The target is a Mesorhizobium protein with an ATP-dependent DNA ligase domain. Its binding site spans helices, strands and loops, mixing nonpolar side chains with polar and charged ones.

Target sequence: MAERLAFIPPMTPKLAAMPPLGDGWIHEVKLDGYRAQVVINGPNDIQVFTKSGADWSPNFAGIVEAARGLEVENAIIDGEAVIVNAAGLPDFNAMQRMVRKDPYAAVLGAFDIMHLNGHDLRDIGCKARREMLFSIIKPNSRIQFSEALPGDAKSIFYLVEQAGLEGVVSKRIDSRYHGGPSSNWVKAKCWKRRPRPQR

The binder is a nanobody, numbered sequentially along its chain, and it starts as: QVQLVESGGGLVRTGGSLRLSCAASGSSSSGNSFKWYRQAPGLQREWIATIGREGQVNYASSVEGRFTGSRENEETVYLYLNNLEPEDTAVYYCEVQDVLTFRTYWGQGTQVTVSS

All structures and binding effects here, however plausible, are computed rather than measured. Each variant is made from, and compared with, the template, meaning the best design so far.

Q: Does F102M, in the binder's CDR3 loop, make a better or a worse predicted binder?

A: Neither; it stays comparable. F102 rests against target L31, V82, V84, G88 and Q144. Methionine keeps V82, V84 and a backbone hydrogen bond to G88, and adds V107, while binder Y37 loses its bond to target N140. A long, flexible side chain seems an adequate substitute in this greasy pocket.

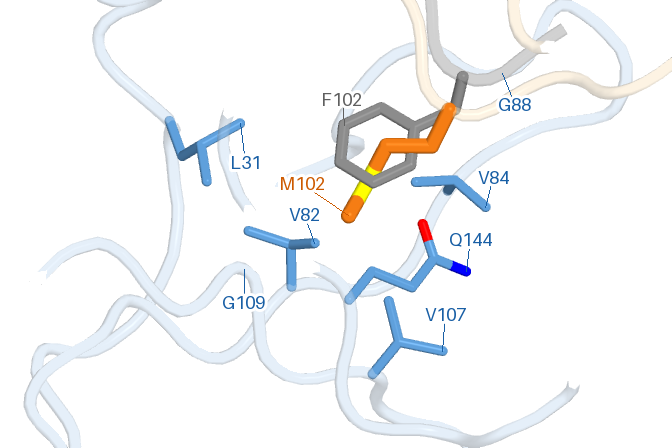
F102M near target L31, V82, V84 and V107, with the old side chain gray, the new one orange and the target blue. Throughout, dashed lines are the polar contacts of just the one model drawn; the description keeps to bonds found in a majority of the models.

Q: Would V99N, in CDR3, be a step backward for predicted binding?

A: No, more like standing still. Valine touches target E147 and L149, asparagine only L149. New hydrogen bonds from binder N58 and R103 to the target backbone may compensate.

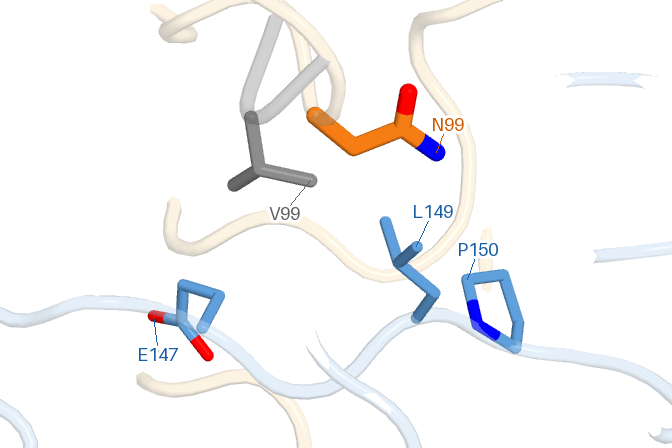
V99N beside target E147 and L149.

Q: Are N58L in CDR2 and L100I in CDR3 together expected to improve or spoil binding?

A: They seem to do neither. Position 58 trades a hydrogen bond to the target's S135 backbone for simple contact. Position 100 keeps target L165 and swaps L149 for L159, staying among leucines that should suit either isomer.

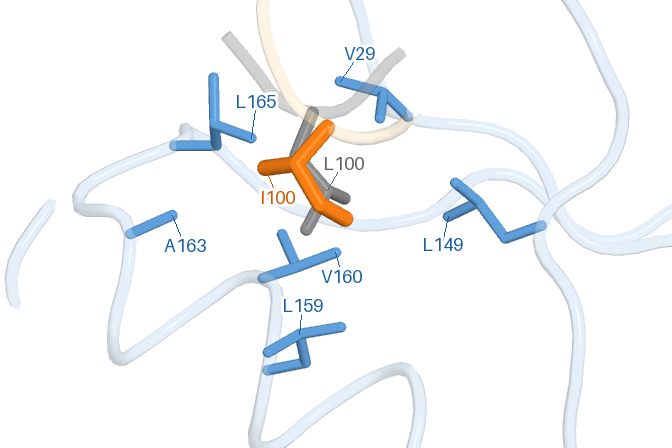
L100I among target L149, L159 and L165.

Q: Is F102I a predicted gain, a loss or neutral?

A: A large loss. The backbone bond to target G88 survives, but the side chain touches only V84. Isoleucine, short and branched near its base, probably cannot reach into the pocket as phenylalanine and methionine do.

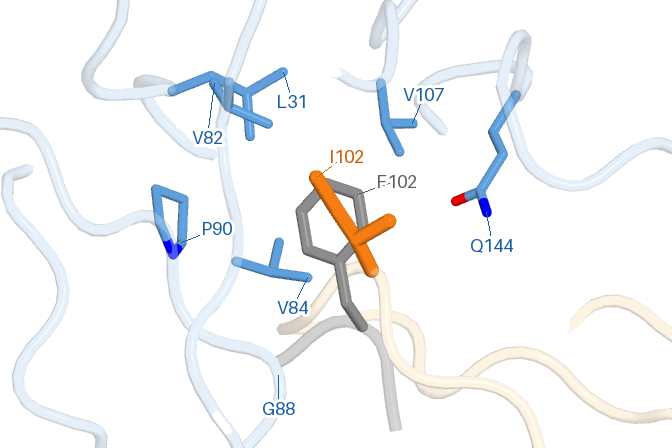
F102I with target L31, V82, V84 and G88.

Q: Does S28P, in CDR1, make the modelled binder better or worse?

A: Neither. Serine and proline both lack steady target contact here, and the loop appears to tolerate the stiffer residue.

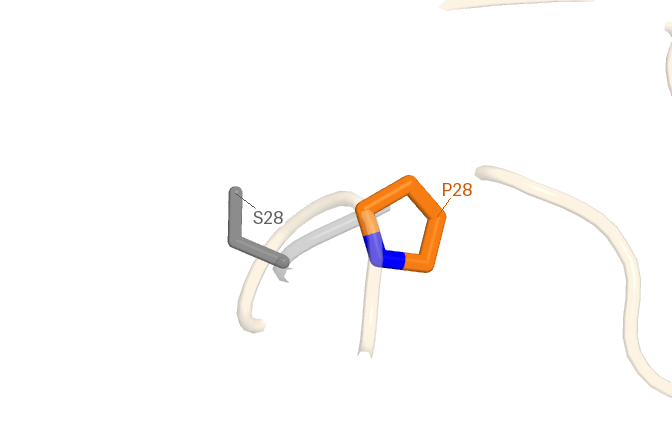
S28P, with the old binder laid onto the new pose and no target residue close enough to draw.

Q: Would S28A set predicted binding back?

A: No, it stands still. Alanine also makes no lasting contact. A salt bridge appears between binder E54 and target K127, without evident benefit.

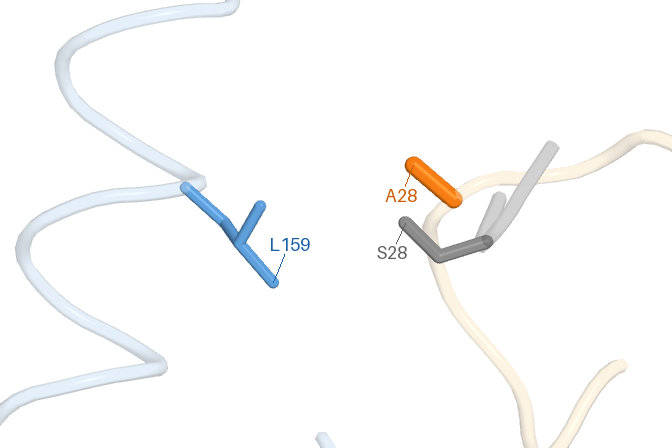
S28A near target L159.

Q: Does L100R tend to improve or spoil modelled binding?

A: It spoils it badly. Leucine lies against target L149 and L165, whereas the arginine variant has no reliable pose. The likely cause is the cost of burying a charge in a nonpolar patch.

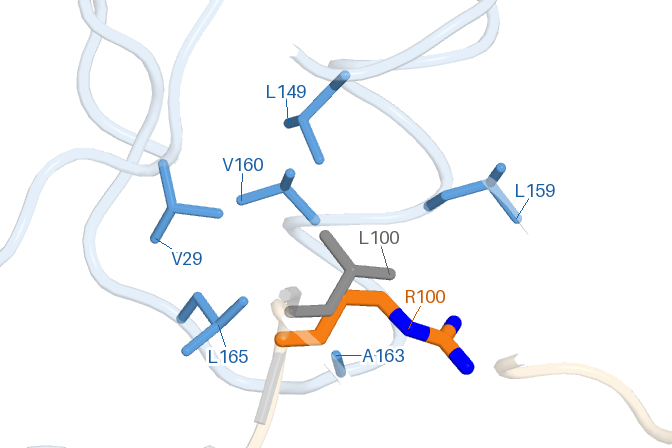
L100R with target L149, L159 and L165.

Q: How would you label Q97L, in CDR3: predicted gain, loss or neutral?

A: A large loss. Glutamine hydrogen-bonds to target Q144, which leucine's side chain cannot do. The variant's placement is too uncertain to describe, but the result suggests that this polar pairing matters.

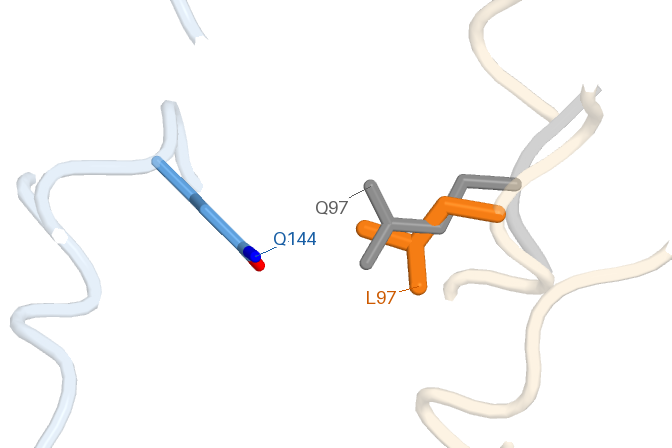
Q97L near target Q144.

Q: Could you assess whether T50S, in CDR2, gives a better or a worse predicted binder?

A: A better one. Threonine presses on target F134, which serine only grazes, while binder E54 gains a salt bridge to target R130 and contact with A148. Removing a methyl group may let the loop settle differently. T50S enters the template.

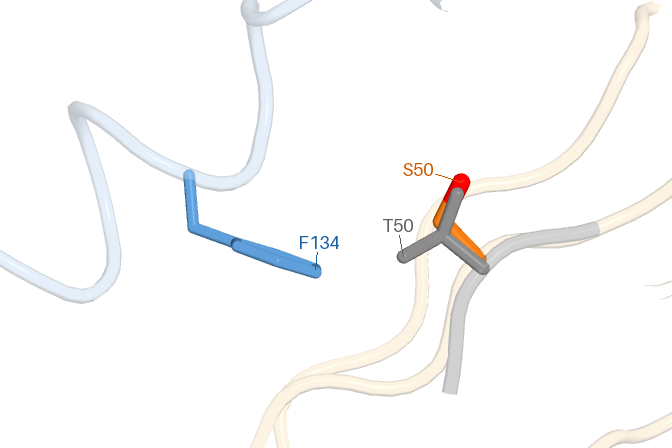
T50S beside target F134.

Q: Would F102W be a step backward in the predictions?

A: No, a step forward. In the current template, phenylalanine touches target L31, V84 and G88; tryptophan touches L31, V82, V84 and G109. Binder L100 also reaches target A163. The larger ring plausibly fills the pocket more fully, and F102W is carried forward.

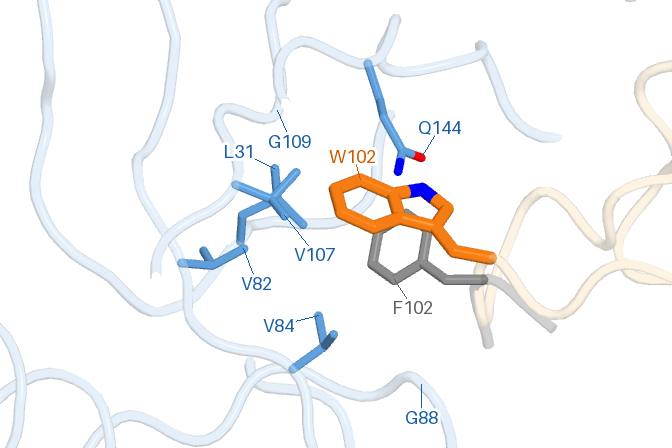
F102W among target L31, V82, V84 and G109.

Q: Is G52A, in CDR2, expected to help or harm binding?

A: It seems to do neither. Glycine only brushes target F134 and E147, while alanine rests on F134. Binder Y37 and Q56 gain hydrogen bonds, but N58 loses its two to the target backbone, perhaps an even trade.

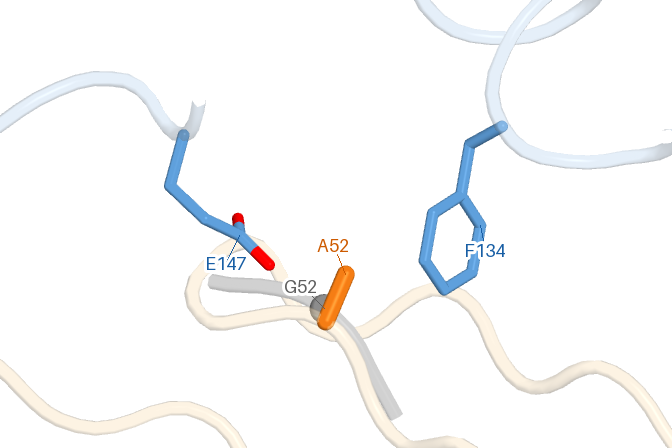
G52A near target F134 and E147.

Q: Does S30G, in CDR1, count as a predicted gain, a loss or neutral?

A: Neutral. Serine skims target L149, P150 and L159, and glycine only P150, so there is apparently little to lose.

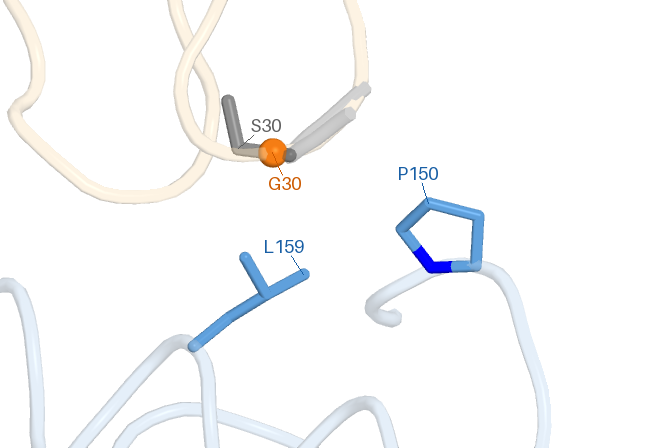
S30G near target P150 and L159.

Q: Does E54R, in CDR2, turn this into a better or a worse predicted binder?

A: A much worse one. Glutamate, despite lying near the like-charged target E147, forms a salt bridge with R130 and touches A148. Arginine scarcely meets I26 and A148, and binder S33 loses contact with E147. Reversing the charge removes the bridge and probably adds repulsion from R130.

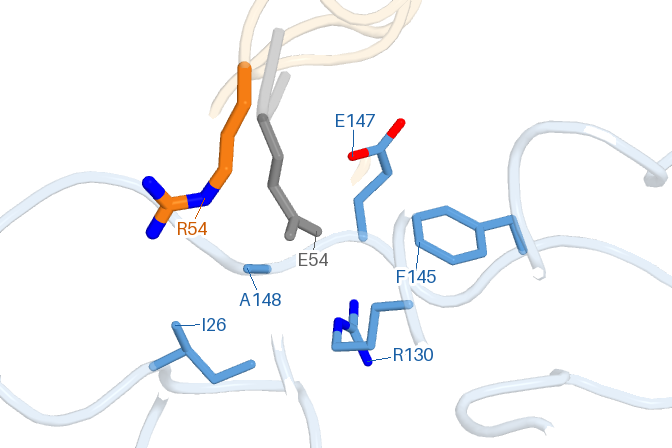
E54R with target I26, R130, E147 and A148.

Q: Would K35G, in CDR1, be a step backward?

A: Yes, predicted binding worsens. Lysine lies against target P139, presumably using its hydrocarbon stem, and glycine has nothing to put there. Binder L100 also loses target A163.

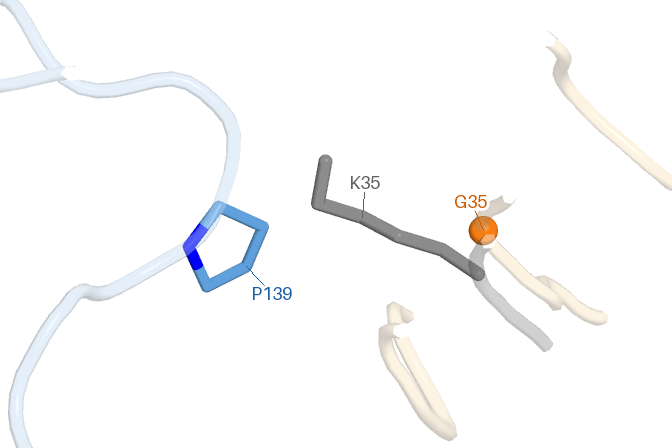
K35G near target P139.

Q: Could you tell me whether R53T in CDR2, with R103L in CDR3, improves or spoils modelled binding?

A: The pair improves it. Threonine gives up target P150, keeps the hydrogen bonds involving the backbone at E147 and A148, and adds another bond and close contact with E147. Leucine drops arginine's bond to the target's A87 backbone but covers both A87 and G88. Binder V99 and W102 also pick up target L149 and Q144, respectively. Both changes join the template, though their separate shares are unknown.

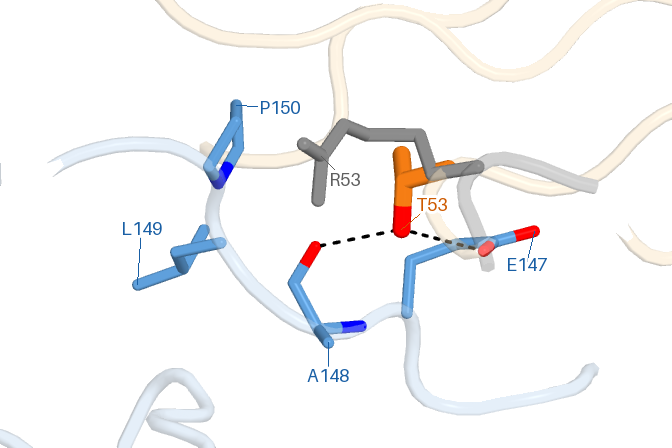
R53T beside target E147, A148 and P150.

Q: Is G31I, in CDR1, a gain, a loss or neutral for predicted binding?

A: Neutral. Glycine hardly touches target P150, whereas isoleucine lies on both L149 and P150. However, binder V99 and E74 lose those same partners, so the contacts seem merely to change hands.

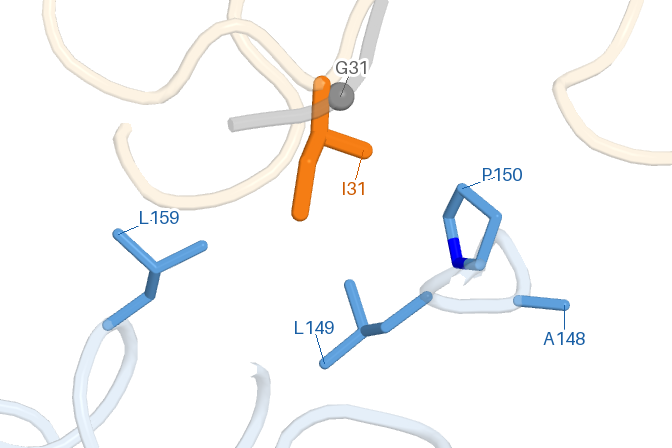
G31I against target L149 and P150.

Q: Do N58Y and L103K together make a better or a worse predicted binder?

A: A worse one. Tyrosine keeps target F134 and S135 but loses asparagine's hydrogen bond to the I137 backbone. Lysine keeps target A87 but not G88. The contacts of binder V99 with L149 and W102 with Q144 also go. Either change could be responsible.

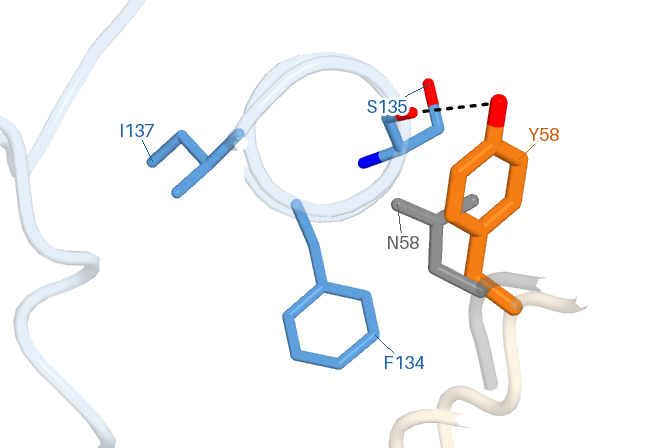
N58Y with target F134, S135 and I137.

Q: Would T53K with N58Y be a step backward?

A: Yes, predicted binding worsens greatly. Lysine holds on to target A148 but loses all of threonine's links to E147, and tyrosine makes neither of asparagine's bonds to the target backbone. Binder E54 shifts its salt bridge from target R130 to K127. CDR2 appears to be unseated, though neither change can be singled out.

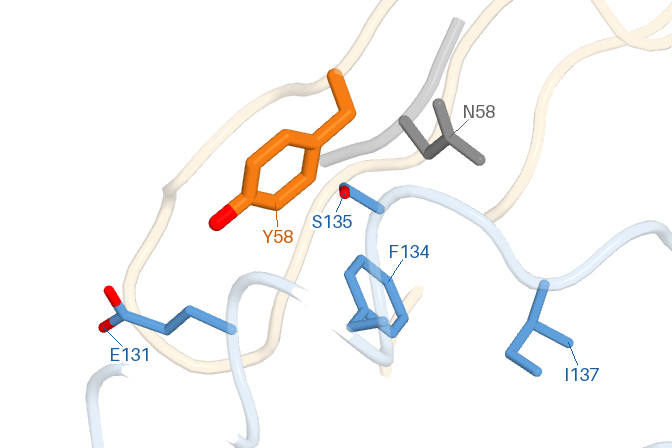
N58Y with target E131, F134, S135 and I137.

The best design carries T50S, R53T, F102W and R103L. It has a confidently modelled interface and is predicted to bind far better than the start.

Final sequence: QVQLVESGGGLVRTGGSLRLSCAASGSSSSGNSFKWYRQAPGLQREWIASIGTEGQVNYASSVEGRFTGSRENEETVYLYLNNLEPEDTAVYYCEVQDVLTWLTYWGQGTQVTVSS

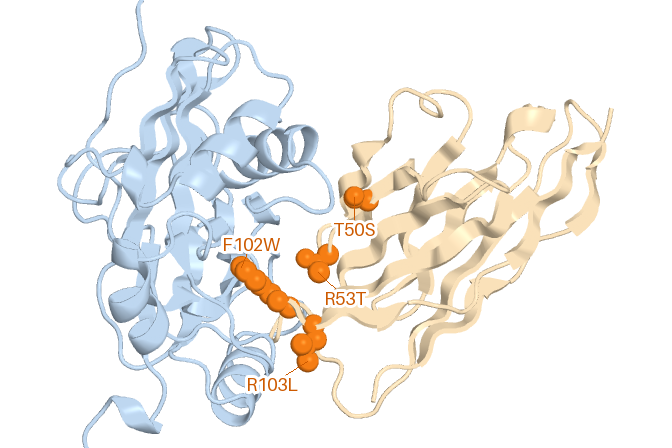
The final complex, with the target pale blue, the binder pale orange and side chains that differ from the start as orange spheres.

Against this target, the predictions favor a largely nonpolar CDR3 with a polar anchor. Binder position 102 does best with tryptophan in the target's L31, V82 and V84 pocket, position 100 suits an aliphatic side chain against L149, L159 and L165, and Q97 supplies the hydrogen bond to Q144.

In CDR2, they favor a small serine at 50 beside target F134 and glutamate at 54 facing R130. Threonine at 53, bonded to target E147, is favored together with leucine at 103 over A87 and G88. In CDR1, K35 is worth keeping against target P139, while positions 28, 30 and 31 tolerate the changes tried.

The predictions argue against a short, branched residue at 102, arginine at 100 or 54, leucine at 97 and glycine at 35. Tyrosine at 58 fares poorly alongside lysine at either 53 or 103, but is untested alone.